Scientist: The target is a BMC domain-containing protein from Lutispora, with this sequence: MAGGALGLIEVVGLTTALAALDAACKNADVRLVGCEKVIGVDKAISITIEIAGQVAAVQSSVEAGEIAAKKVGKVIAVHVIPRPHEELEQIFMKFEEKYNQILLDNKIEEEK

The starting design is a 69-residue minibinder: MNDRFLFALFANMVSQFKESPEDDEEDEELLKEFVKEFEKFFEKRLKNAGDDEKAEAEYYLKYTKEVLN

This is the structural model for those sequences.
Amino acid sequence: MAGGALGLIEVVGLTTALAALDAACKNADVRLVGCEKVIGVDKAISITIEIAGQVAAVQSSVEAGEIAAKKVGKVIAVHVIPRPHEELEQIFMKFEEKYNQILLDNKIEEEK
Amino acid sequence: MNDRFLFALFANMVSQFKESPEDDEEDEELLKEFVKEFEKFFEKRLKNAGDDEKAEAEYYLKYTKEVLN
């Protein structure tokens, strides 16, 4: 069974997270499958982006994302975690369901 | 292509802020700052974009403020 990976890039601030994700997605065939915010006691916002794809693609994209993010802001941590393809697809489908609900709640039309 | 993922990241963050308790004034200020940061990021992207990326960036920039509603 071919396996994939889940890549995590934890950074400080939205602009840093956007730079990381943009670079990661341009680097290789990976998909955004999750994101979490944590607000610290000093009101700093850390954001973890979660990307998925084949192991080599995720390894390369996490590296590219980290490099880009460091030019903009602080990178707290990066991780690459091998995962079965079936698990990654389930994670992606749940994320897409949430995203589609957000679009509906805000009356945003999907571009085809 | 990856502009969809960038907007998905932004939209999910805004959604997570809205799910916070309504009495948290600091969360509302952070949300406003998030929207401004995203707008600035996409405005820069629009100025530097090629033709294909420009149309996609304009689409998502159009909807950025609607996520606040």

Where do they meet?

Colleague: Every structure and effect on binding here is computationally predicted, not measured. The binder's first helix lies across target Leu18, Leu21 and Cys35, and also reaches Phe95 and Tyr99. Its second helix meets target Leu14, Asp22 and Ile45, and its third meets the target's tail around Ile108.

Scientist: That design is the current lead. What does the mutation R45D do in the first round?

Colleague: Binder Arg45, in the second helix, forms a salt bridge with target Asp22. The mutant is a poorer predicted binder. The aspartate finds no stable partner, and contacts with target Ile45 and Ile47 disappear. Reversing the charge probably removes a useful attraction.

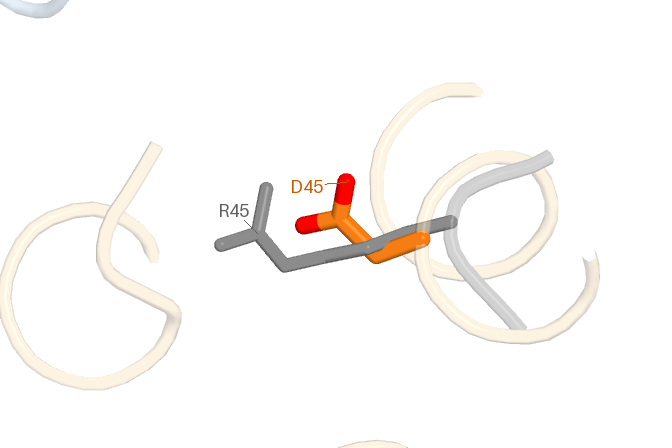
R45D, with the old binder overlaid on the new pose; close-ups show old side chains in gray, new ones in orange and any target residues in blue. Each close-up shows one of several predicted models, with close polar atoms joined by dashes; the text goes by what most predictions agree on, which may be fewer bonds.

Scientist: What about F17I with S20D?

Colleague: Binder Phe17, in the first helix, rests against target Lys37, while the loop serine has no regular partner. The pair is predicted to stabilize the complex and joins the current lead. Isoleucine keeps the contact and aspartate grazes the same lysine. Charge attraction may help, though neither mutation is tested alone.

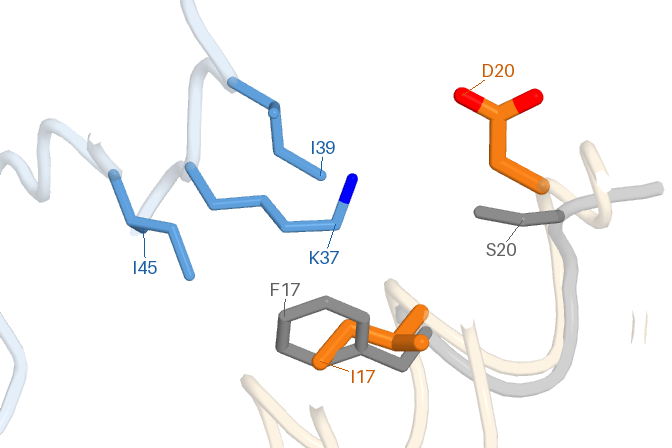
F17I and S20D with target Lys37, Ile39 and Ile45.

Scientist: And L9M with F41W?

Colleague: Binder Leu9 nestles among target Ala17, Leu18, Leu21, Cys35 and Ile49, and binder Phe41 covers target Leu18 and Ala19. This is a far poorer predicted binder, with no reliable placement on the target. Either replacement might disrupt a close hydrophobic fit.

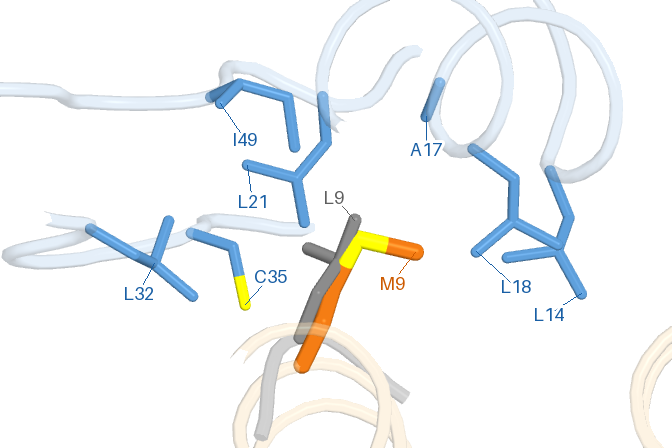
L9M amid target Ala17, Leu18, Leu21, Cys35 and Ile49.

Scientist: How do F5M and A8D fare?

Colleague: In the first helix, the phenylalanine touches target Cys25, Arg31 and Leu32, and the alanine touches Phe95 and Tyr99. Predicted stability is about the same, so neither is kept. Those contacts survive, perhaps explaining the tolerance, although the aspartate sits near the like charge of target Glu96.

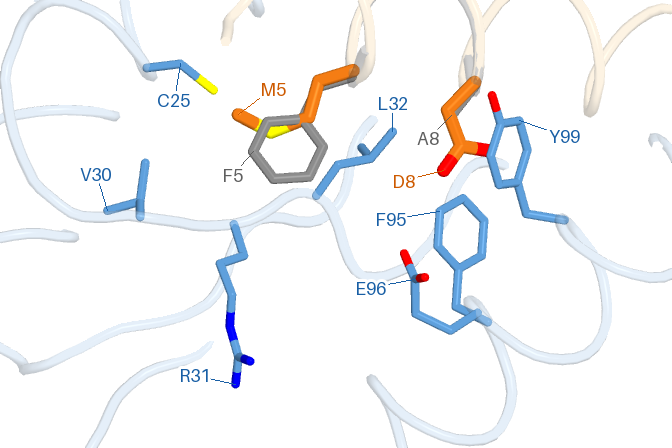
F5M and A8D with target Cys25, Leu32, Phe95 and Tyr99.

Scientist: Suppose A8L comes with N12E?

Colleague: Binder Ala8 faces those same aromatic rings, and binder Asn12 meets target Cys35 and Phe95. Together the mutations are predicted to destabilize the complex. The glutamate gains a salt bridge to target Lys98 and hydrogen bonds to Tyr99, but binder Arg4 and Phe7 lose that tyrosine. Added bulk may displace these neighbors.

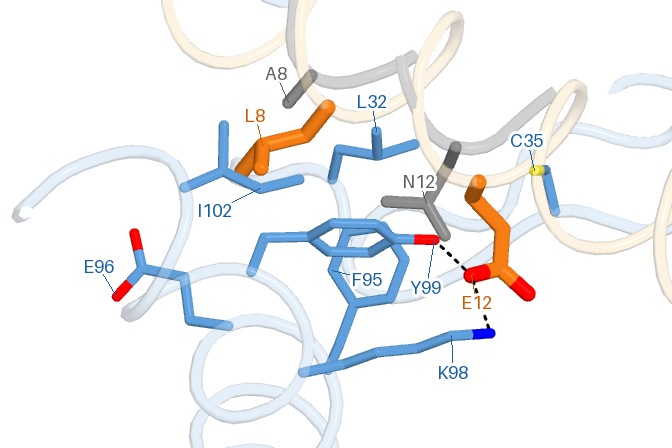
A8L and N12E with target Phe95, Lys98 and Tyr99.

Scientist: What happens with L6M, L9I, F41Y and V67N?

Colleague: Binder Leu6, Leu9 and Phe41 surround target Leu18, while the third-helix valine skims target Asn106 and Ile108. The result is a much poorer predicted binder, whose position is too uncertain for reading contacts. Binder positions 9 and 41 have again changed together, suggesting that at least one is sensitive to shape.

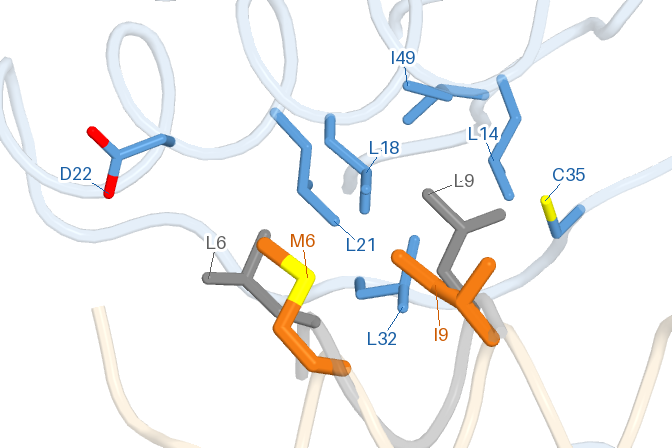
L6M and L9I with target Leu18, Leu21 and Asp22.

Scientist: And a round with R4E and F5M?

Colleague: Binder Arg4 forms salt bridges with target Glu96 and Glu110, and binder Phe5 lies against target Cys25, Arg31 and Leu32. Predicted binding hardly moves, and the current lead stays. Methionine preserves the contacts, while glutamate loses both bridges but still touches target Tyr99. Those bridges seem dispensable.

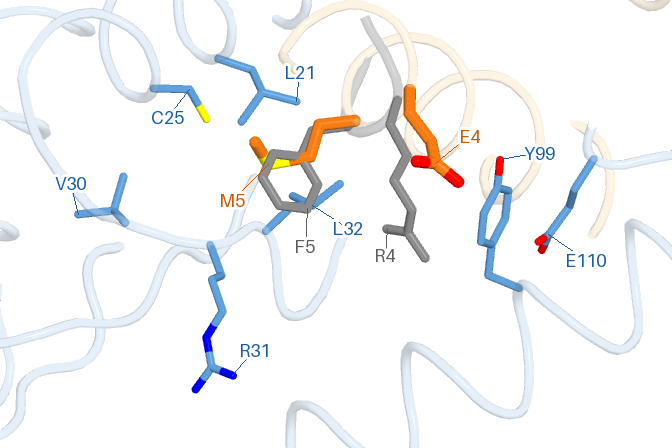
R4E and F5M with target Cys25, Leu32, Tyr99 and Glu110.

Scientist: What comes of F5Q, M13I, Y63M and E66R?

Colleague: Binder Phe5 sits as before, and binder Met13 contacts target Cys35, Glu36, Lys37 and Ile47. In the third helix, the tyrosine meets target Ile108 and the glutamate brushes Asn106. This set makes a better predicted binder and becomes the current lead.

Glutamine hydrogen-bonds to the target backbone at Leu32, and arginine does so at Lys107 while joining the new methionine against Ile108. Isoleucine keeps all the old partners except target Glu36. The backbone bonds may explain the gain, but the credit cannot be divided.

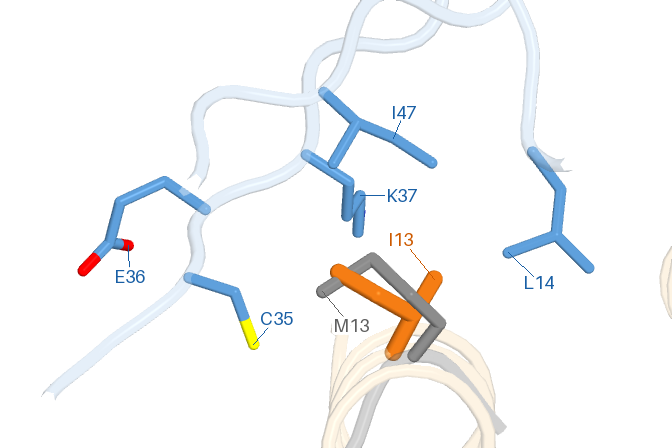
M13I with target Cys35, Lys37 and Ile47.

Scientist: What does Q16M do alone?

Colleague: Binder Gln16, in the first helix, hydrogen-bonds to the target backbone at Cys35 and Lys37. The mutant is a comparable predicted binder and is set aside. Methionine lies against both residues, so nonpolar contact may offset the lost bonds.

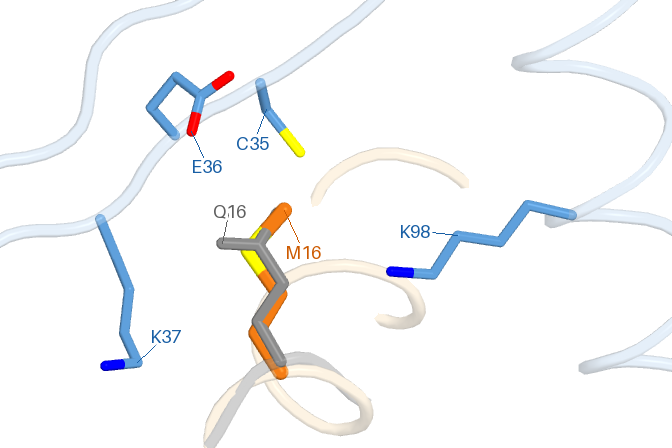
Q16M with target Cys35, Glu36 and Lys37.

Scientist: How about R4E with F34L?

Colleague: The arginine pairs with target Glu96 and Glu110, and the second-helix phenylalanine touches target Leu14, Ile45 and Ile47. Predicted stability is essentially unchanged, so neither carries forward. The bridges go, and leucine reaches only target Leu14 and Ile45, which apparently suffices.

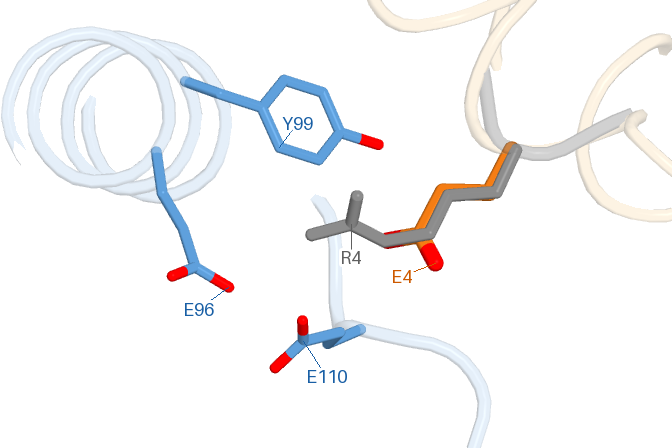
R4E with target Glu96, Tyr99 and Glu110.

Scientist: And N2W?

Colleague: Binder Asn2, at the start of the first helix, hydrogen-bonds to the side chain and backbone of target Asp22. Tryptophan is predicted to destabilize the complex. It bonds instead to the backbone of target Cys25 and leans on Lys26. A large ring may suit this polar spot poorly.

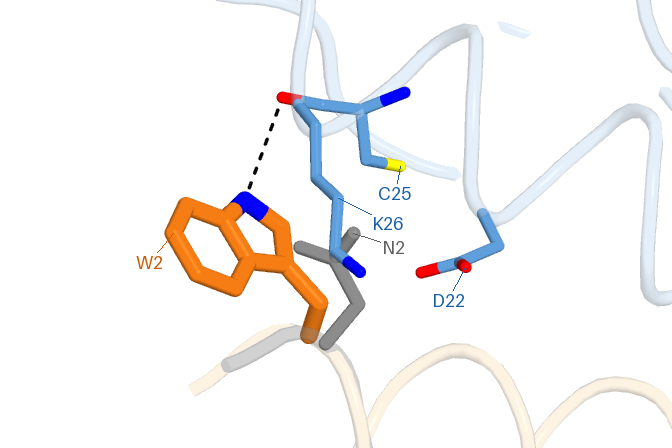
N2W with target Asp22, Cys25 and Lys26.

Scientist: What if N2I, A8M, K54R and Y59A come together?

Colleague: The asparagine bonds to target Asp22, and the alanine faces Phe95 and Tyr99. In the third helix, the lysine has no lasting partner and the tyrosine bonds to the backbone of target Glu109. A poorer predicted binder results. Those hydrogen bonds vanish, isoleucine reaches target Lys26, and methionine keeps the alanine's partners. Bulk at binder position 2 or 8 could be responsible.

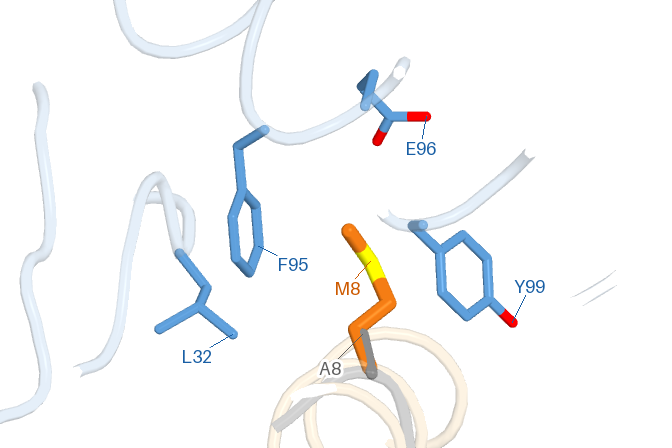
A8M with target Leu32, Phe95 and Tyr99.

Scientist: And N2T, F34L, Y59A and K65R?

Colleague: The asparagine and tyrosine make the bonds just described, the phenylalanine covers target Leu14, Ile45 and Ile47, and this third-helix lysine has no consistent contact. Predicted binding holds level, leaving the current lead in place. Threonine touches target Asp22 without hydrogen bonding, leucine retains Leu14, and the other two have no regular partners. The lost bonds therefore look nonessential.

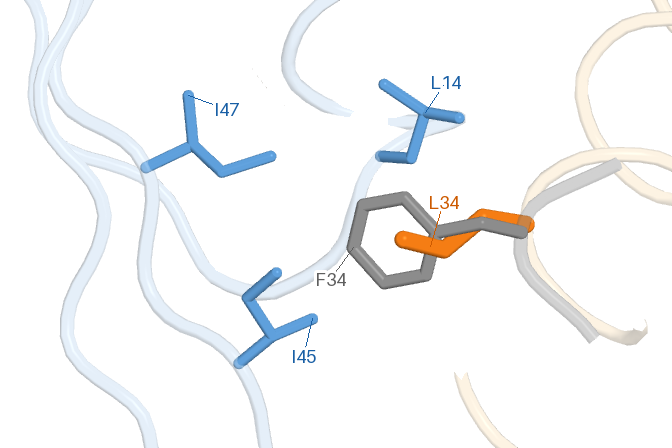
F34L with target Leu14, Ile45 and Ile47.

Scientist: What follows from S15F and E37V?

Colleague: The first-helix serine hydrogen-bonds to target Lys98, and the second-helix glutamate to target Thr15. The complex is predicted to be about as stable, and the pair is not adopted. Phenylalanine rests on target Lys98 and Ile102, and valine on Leu14 and Thr15, plausibly an even trade of hydrogen bonding for packing.

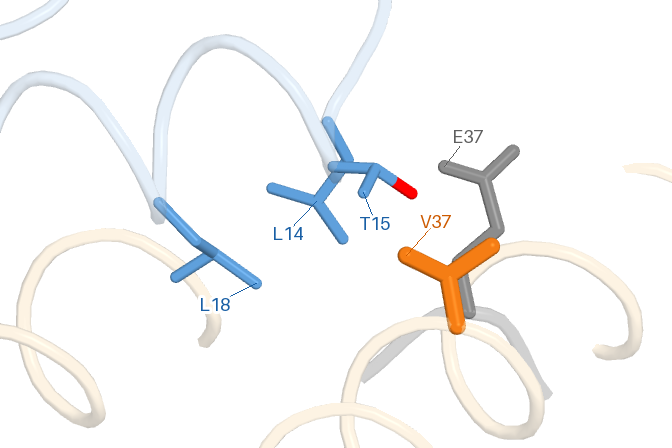
E37V with target Leu14, Thr15 and Leu18.

Scientist: How does N2I do alongside F7H?

Colleague: Binder Asn2 holds target Asp22, while binder Phe7 spans target Tyr99 and Ile108. The prediction is that the pair destabilizes the complex. Isoleucine again contacts target Lys26, and histidine hydrogen-bonds to Tyr99 but loses Ile108. Either hydrophobic bulk at position 2 or reduced packing at position 7 might explain it.

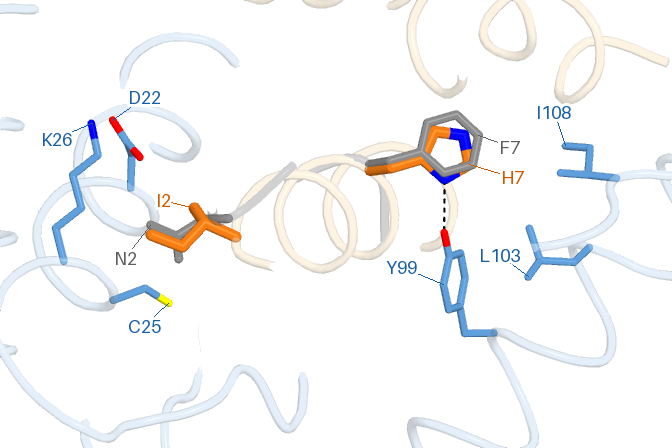
N2I and F7H with target Asp22, Lys26, Tyr99 and Ile108.

Scientist: What about a round of R4K, E19Q, D23S and R45Y?

Colleague: Binder Arg4 pairs with target Glu96 and Glu110, binder Glu19 with target Lys98, and binder Arg45 with target Asp22. The loop aspartate lightly touches target Lys37 and Ile39. This variant is a poorer predicted binder. Of those bridges, only the one to Glu96 survives, and tyrosine makes only glancing contact. Losing the arginine at 45 is a plausible cause, given R45D.

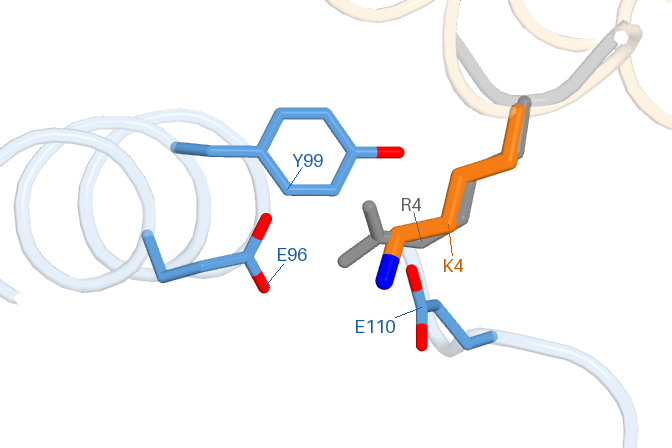
R4K with target Glu96, Tyr99 and Glu110.

Scientist: And L30Y?

Colleague: Binder Leu30, in the second helix, sits against target Ile45. Tyrosine is predicted to stabilize the complex and is kept. It contacts target Ile39 and Lys43 and hydrogen-bonds to that lysine's backbone. Its longer reach probably lets the ring pack while the hydroxyl finds a polar partner.

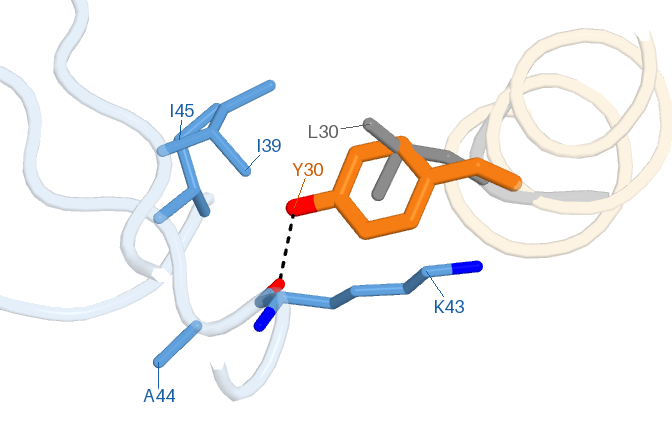
L30Y with target Ile39, Lys43 and Ile45.

Scientist: Which design is best overall?

Colleague: The one carrying F5Q, M13I, F17I, S20D, L30Y, Y63M and E66R, a far better predicted binder than the start: MNDRQLFALFANIVSQIKEDPEDDEEDEEYLKEFVKEFEKFFEKRLKNAGDDEKAEAEYYLKMTKRVLN

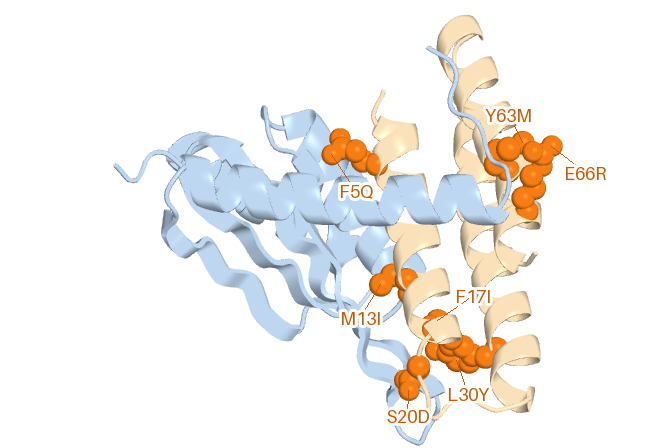
The final complex, with the target pale blue, the binder pale orange and side chains that differ from the start as orange spheres.

Scientist: So what does this target want from a binder?

Colleague: The predictions favor a hydrophobic center, with binder Leu6, Leu9, Phe38 and Phe41 around target Leu18, and a positive partner for target Asp22 in binder Arg45. They also favor hydrogen bonds to the target backbone around that center. Binder Tyr30 is the clearest case, while binder Gln5 and Arg66 are supported only as part of a group. So are binder Ile17 and Asp20, which finish against target Ile39 and in a salt bridge with Lys37, respectively.

Binder positions 4, 15, 16, 34, 37 and 59 appear more forgiving. The predictions argue against changing positions 9 and 41 together, making 45 acidic, or putting a bulky hydrophobic residue at 2. More tentatively, they favor keeping position 8 small and a phenylalanine at 7.